# Fitting a nanobody to the helices of FliT

This site on the flagellar protein FliT mixes hydrophobic side chains with polar and charged ones along its helices. A binder must cover the greasy patches while compensating the polar groups for the water they lose.

Target sequence: MSVLKQCVDECRQCARLFRLGRDVEAALTMVDVFDEAQRLLSTAPRDIQLKWTQVLTHMLECQERQDWLGLADFMEYESVDLLESVQV

Starting nanobody: QVQLVESGGGMVQPGGSLRLSCAASGFTSILSVDSWVRRAPGKGPEWVSDINLLTGFIYYADSVKGRFTISRDNAKNTLYLQMNSLKPEDTALYYCVKIQFSGYSEFESWGQGTQVTVSS

All structures and binding effects here are computed, not measured. Numbering is sequential along each chain, rather than following an antibody scheme. Mutated residues belong to the binder, and their contact partners to FliT. Each design is made from, and compared with, the running best.

## F57W

Problem: Phe57 in CDR2 rests against FliT's Gln38, Leu41, Ser42, Gln49 and Trp52. Is F57W worth pursuing for binding?

Solution: Yes, it is predicted to bind better and is kept. Tryptophan meets the same five residues, and its larger ring probably fills the space more completely.

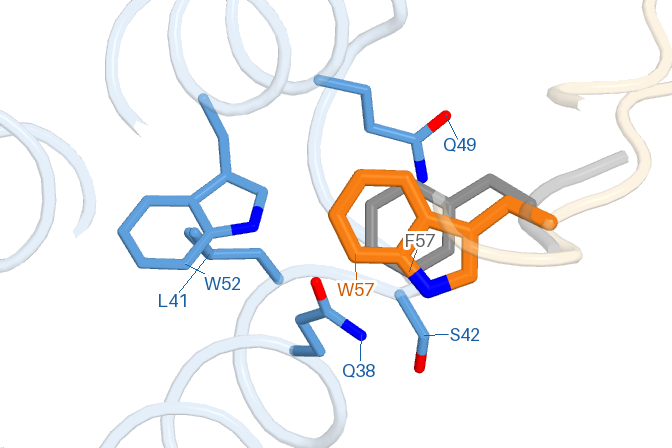
F57W (old side chain gray, new orange) with FliT's Gln38, Leu41, Ser42, Gln49 and Trp52 (blue). Throughout, dashed lines are the polar contacts of just the one model drawn; a bond that most other predictions lack is treated as absent in the text.

## W57T

Problem: Trp57 now covers that patch. How does W57T fare against the running best?

Solution: It fares far worse in the prediction, with no reliable binding arrangement. Threonine is probably too small to span the patch.

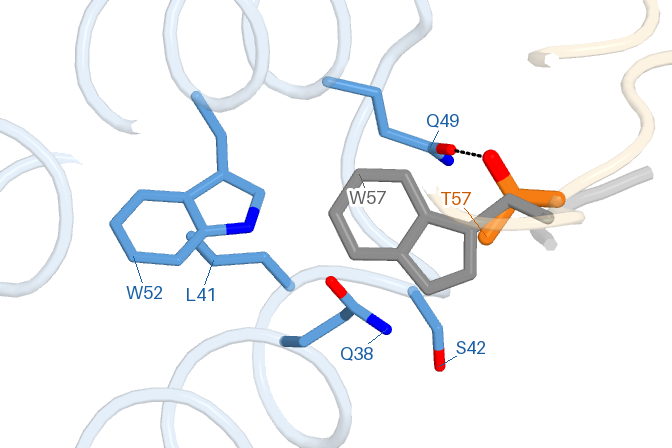
W57T with FliT's Gln38, Leu41, Ser42, Gln49 and Trp52.

## Y59W

Problem: Tyr59 in CDR2 lies against FliT's Arg46. What does Y59W do to affinity?

Solution: It raises predicted affinity and is carried forward. The partner is still Arg46, whose flat, charged end may favor a broader aromatic face.

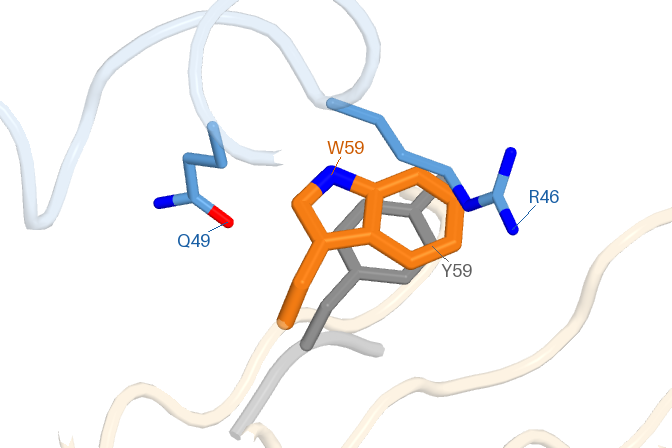
Y59W with FliT's Arg46 and Gln49.

## W57Y

Problem: Besides covering its patch, Trp57 now hydrogen-bonds to the backbone of FliT's Gln38. Could W57Y give a tighter hold?

Solution: No, the modelled hold is looser. Tyrosine bonds to the Ser42 backbone instead and packs against only Ser42 and Gln49. Losing Gln38, Leu41 and Trp52 likely outweighs the new bond.

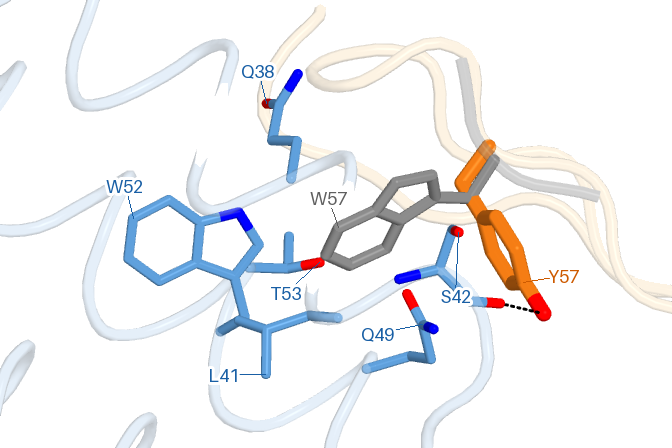
W57Y with FliT's Gln38, Leu41, Ser42, Gln49, Trp52 and Thr53.

## T55S

Problem: Thr55 in CDR2 sits against FliT's Gln38. Is T55S worth pursuing?

Solution: No, predicted binding is far worse, and the nanobody cannot be placed with confidence. Serine lacks only a methyl group, which may support packing or the loop's shape.

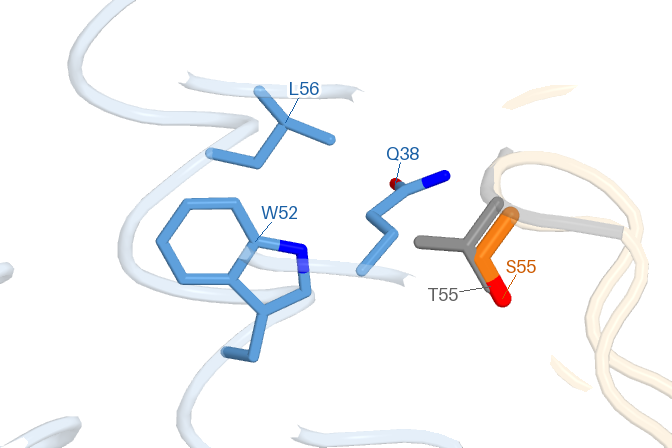
T55S with FliT's Gln38, Trp52 and Leu56.

## L31R

Problem: Leu31 in CDR1 only grazes FliT's Thr57 and Leu60. How does L31R fare?

Solution: It is predicted to fare better and becomes the running best. Arginine lies against Leu60 and forms a salt bridge with Glu64. Either these contacts or the removal of a poorly seated leucine could account for the gain.

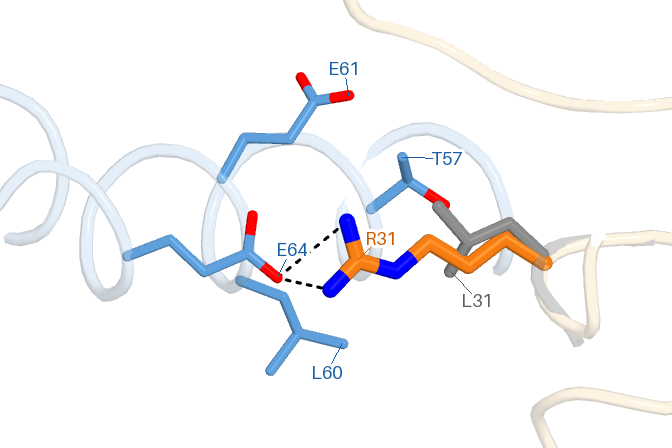
L31R with FliT's Thr57, Leu60, Glu61 and Glu64.

## S105Q

Problem: Ser105 in CDR3 brushes FliT's Gln54. What does S105Q do to affinity?

Solution: Nothing meaningful; predicted affinity holds steady, and serine stays. Glutamine finds no lasting partner, suggesting that this side chain contributes little.

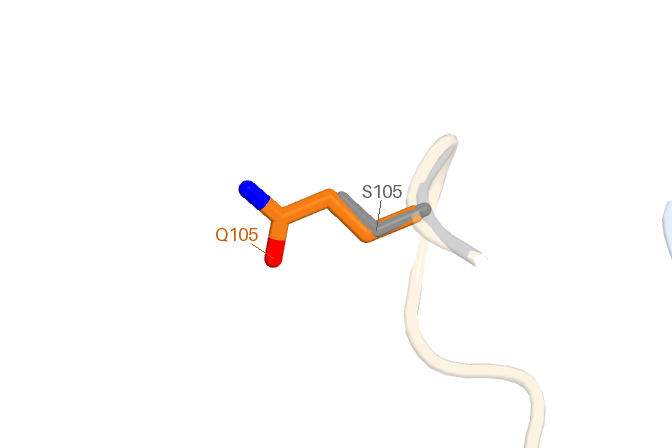
S105Q, with no FliT residue near enough to draw.

## R31Y

Problem: Arg31 contacts FliT's Leu60 and pairs with Glu64. Could R31Y tighten the hold?

Solution: No, the computed hold stays similar, so arginine remains. Tyrosine rests on Thr57 and Leu60 and hydrogen-bonds to Glu64, so a positive charge appears unnecessary.

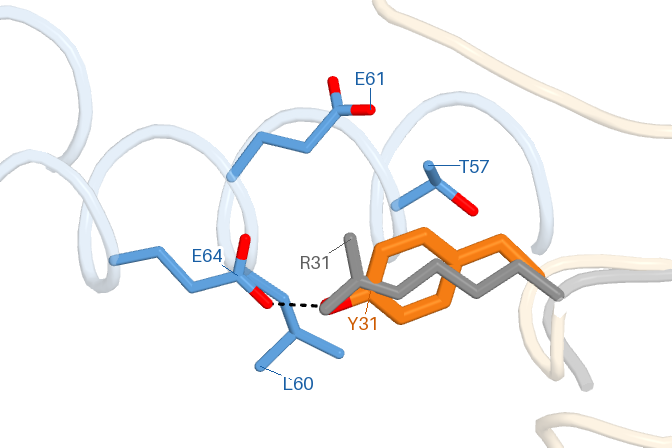
R31Y with FliT's Thr57, Leu60, Glu61 and Glu64.

## W57S

Problem: Trp57 spans the patch around FliT's Leu41 and Trp52 and bonds to the Gln38 backbone. Is W57S worth pursuing?

Solution: No, it is expected to bind far worse. Serine makes only glancing contact with Gln49, presumably leaving the hydrophobic surface uncovered.

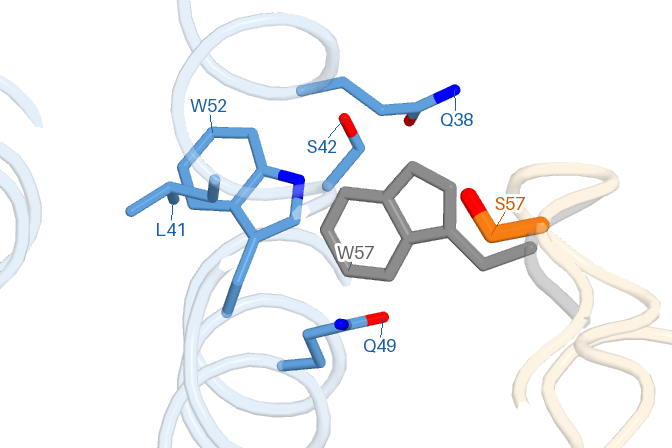
W57S with FliT's Gln38, Leu41, Ser42, Gln49 and Trp52.

## R31A

Problem: Arg31 reaches FliT's Leu60 and Glu64. How does R31A fare?

Solution: It fares about equally in the prediction, and arginine stays. Alanine touches Thr57, while the binder's Leu54 gains contact with FliT's Thr53. The salt bridge seems dispensable, so the earlier gain may owe more to removing leucine.

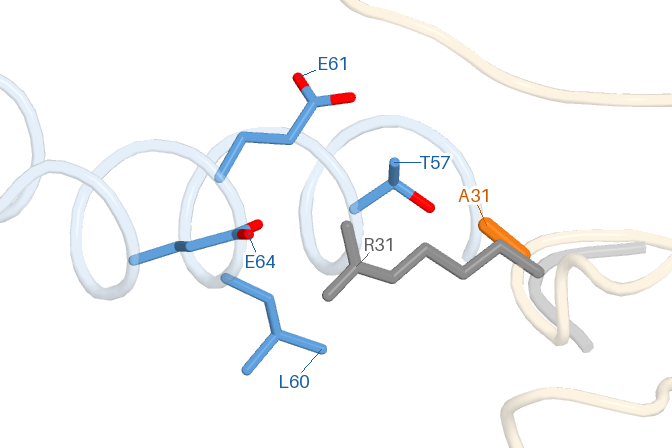
R31A with FliT's Thr57, Leu60, Glu61 and Glu64.

## E106V

Problem: Glu106 in CDR3 scarcely reaches FliT's Gln54. What does E106V do to affinity?

Solution: It raises computed affinity and joins the running best. Valine settles against Gln54. A compact, neutral side chain may suit this spot better than a charge with no partner on the target.

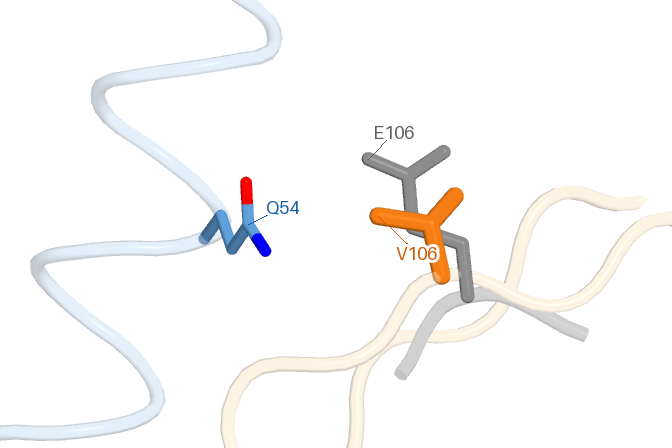
E106V with FliT's Gln54.

## Y104D

Problem: Tyr104 in CDR3 packs against FliT's Gln54, Val55, His58 and Phe74. It also hydrogen-bonds to Lys51 and, through its own backbone, to Gln54. Could Y104D give a tighter hold?

Solution: No, the predicted hold is similar, and tyrosine stays. Aspartate keeps the backbone bond and adds a hydrogen bond to His58, which may offset losing the packing and the Lys51 bond.

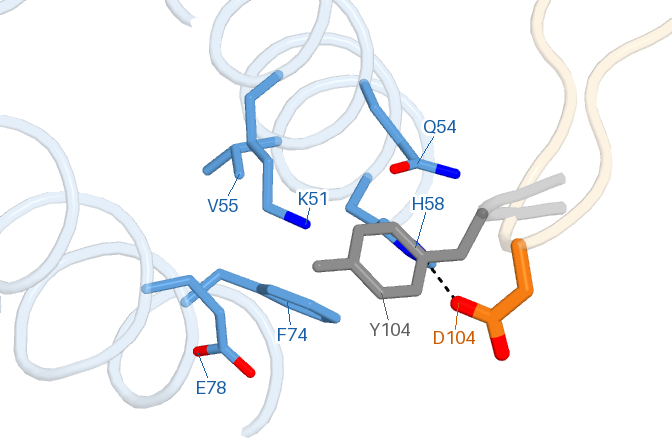
Y104D with FliT's Lys51, Gln54, Val55, His58, Phe74 and Glu78.

## W59Y

Problem: Trp59 lies against FliT's Arg46. Is W59Y worth pursuing?

Solution: No, it is predicted to bind worse. Tyrosine still contacts Arg46, but the reversal supports the idea that a larger ring covers it better.

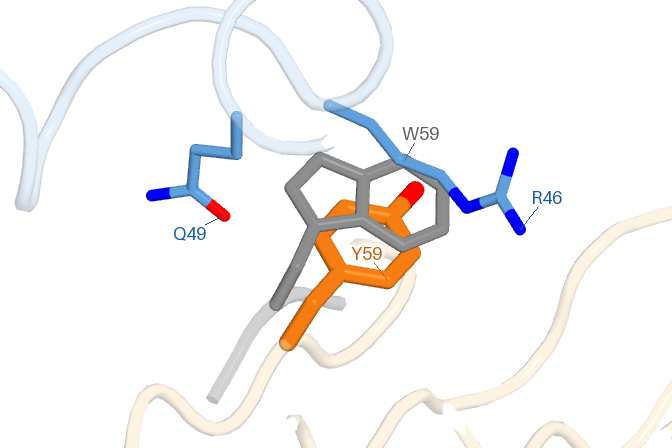
W59Y with FliT's Arg46 and Gln49.

## Y104L

Problem: Tyr104 contacts FliT's Lys51, Gln54, Val55, His58 and Phe74. How does Y104L fare?

Solution: It fares about equally in the model and is not adopted. Leucine retains His58, Phe74 and the backbone bond to Gln54. All three residues tried here share that bond, which may matter more than the side chain.

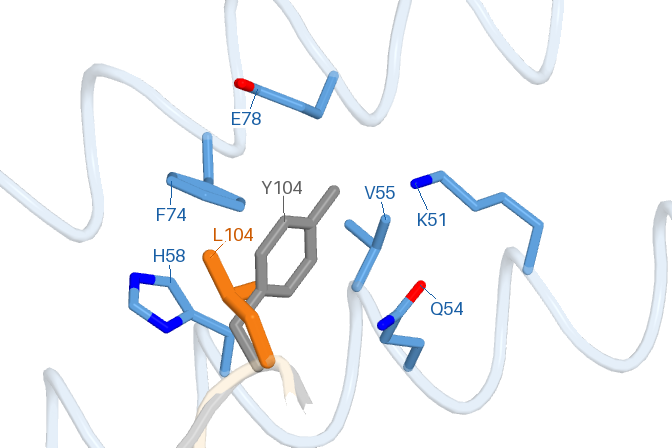
Y104L with FliT's Lys51, Gln54, Val55, His58, Phe74 and Glu78.

## S35A

Problem: Ser35 in CDR1 makes faint contact with FliT's Arg46. What does S35A do to affinity?

Solution: It lowers predicted affinity sharply. Alanine has no stable target contact, and the binder's Asp50 loses its packing against Arg46. The serine hydroxyl may help position that pair.

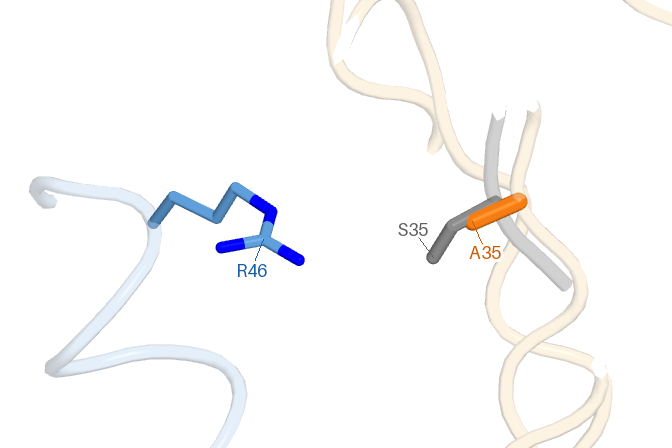
S35A with FliT's Arg46.

## V106T

Problem: Val106 rests against FliT's Gln54. Could V106T tighten the hold?

Solution: No, the modelled hold stays similar, and valine remains. Threonine only skims Gln54, so valine's advantage over glutamate probably reflects its branched shape or lack of charge more than that contact.

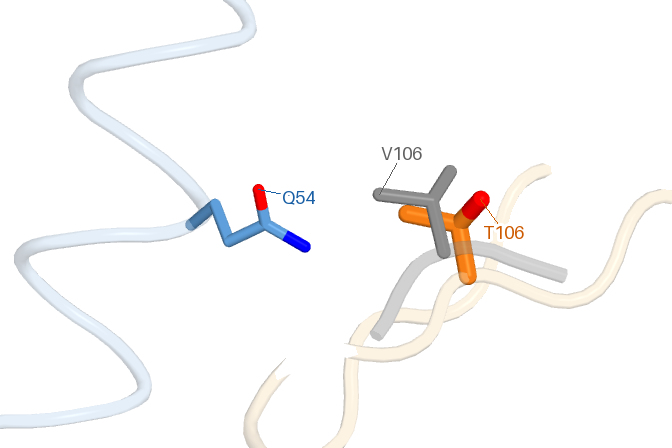
V106T with FliT's Gln54.

## W57N

Problem: Trp57 covers its five-residue patch and bonds to the backbone of FliT's Gln38. Is W57N worth pursuing?

Solution: No, predicted binding is far worse, and no dependable placement emerges. Asparagine can donate a hydrogen bond but, like serine and threonine, probably offers too little surface.

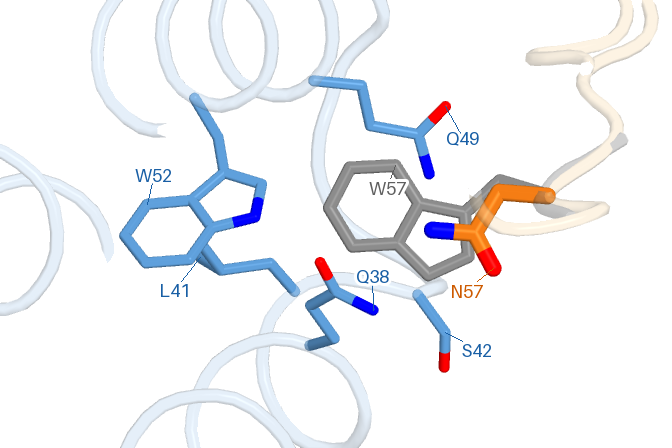
W57N, laid onto the earlier design's pose, with FliT's Gln38, Leu41, Ser42, Gln49 and Trp52.

## D50N

Problem: Asp50 in CDR2 packs against FliT's Arg46 and forms a salt bridge with it. How does D50N fare?

Solution: It is predicted to fare far worse. Asparagine hardly contacts Arg46 despite its similar size, which points to the lost negative charge as the cause.

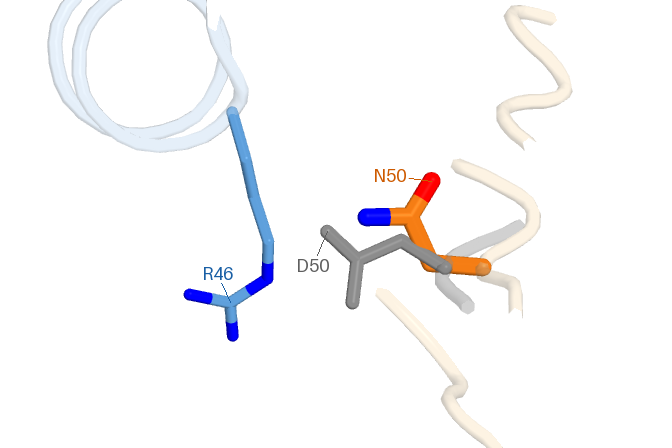
D50N with FliT's Arg46.

## What FliT wants from a binder

The best design overall carries L31R, F57W, Y59W and E106V. It is predicted to bind far better than the start, with a confidently modelled interface.

Final sequence: QVQLVESGGGMVQPGGSLRLSCAASGFTSIRSVDSWVRRAPGKGPEWVSDINLLTGWIWYADSVKGRFTISRDNAKNTLYLQMNSLKPEDTALYYCVKIQFSGYSVFESWGQGTQVTVSS

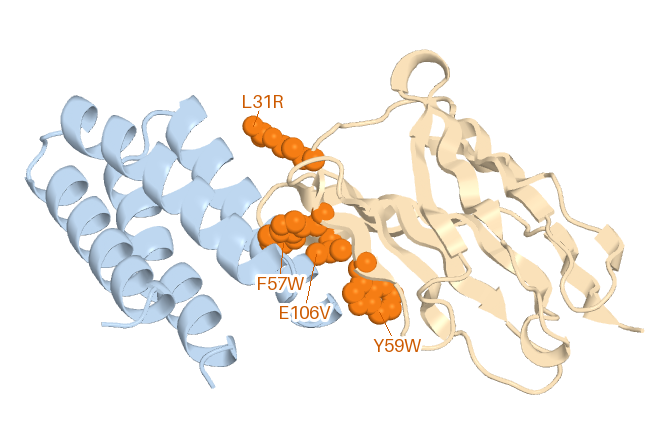
The final complex, with FliT pale blue, the nanobody pale orange and side chains that differ from the start as orange spheres.

The predictions favor two anchors in the binder's CDR2. One is tryptophan at 57, covering the patch around FliT's Leu41 and Trp52, with the binder's Thr55 alongside. The other surrounds FliT's Arg46 with a negative charge at 50 and tryptophan at 59, apparently supported by Ser35 from CDR1.

Other binder positions are more tolerant. Arginine, tyrosine and alanine perform alike at 31, as do tyrosine, aspartate and leucine at 104, serine and glutamine at 105, and valine and threonine at 106. The binder's Val33, Trp47, Asn52, Leu54, Phe101 and Gly103 also contact FliT, but their preferences are untested.

The predictions argue against leucine at 31, glutamate at 106 and smaller rings at 57 or 59. They argue most strongly against small polar residues at 57 and against three seemingly mild changes: removing the methyl of Thr55, the hydroxyl of Ser35 or the charge of Asp50.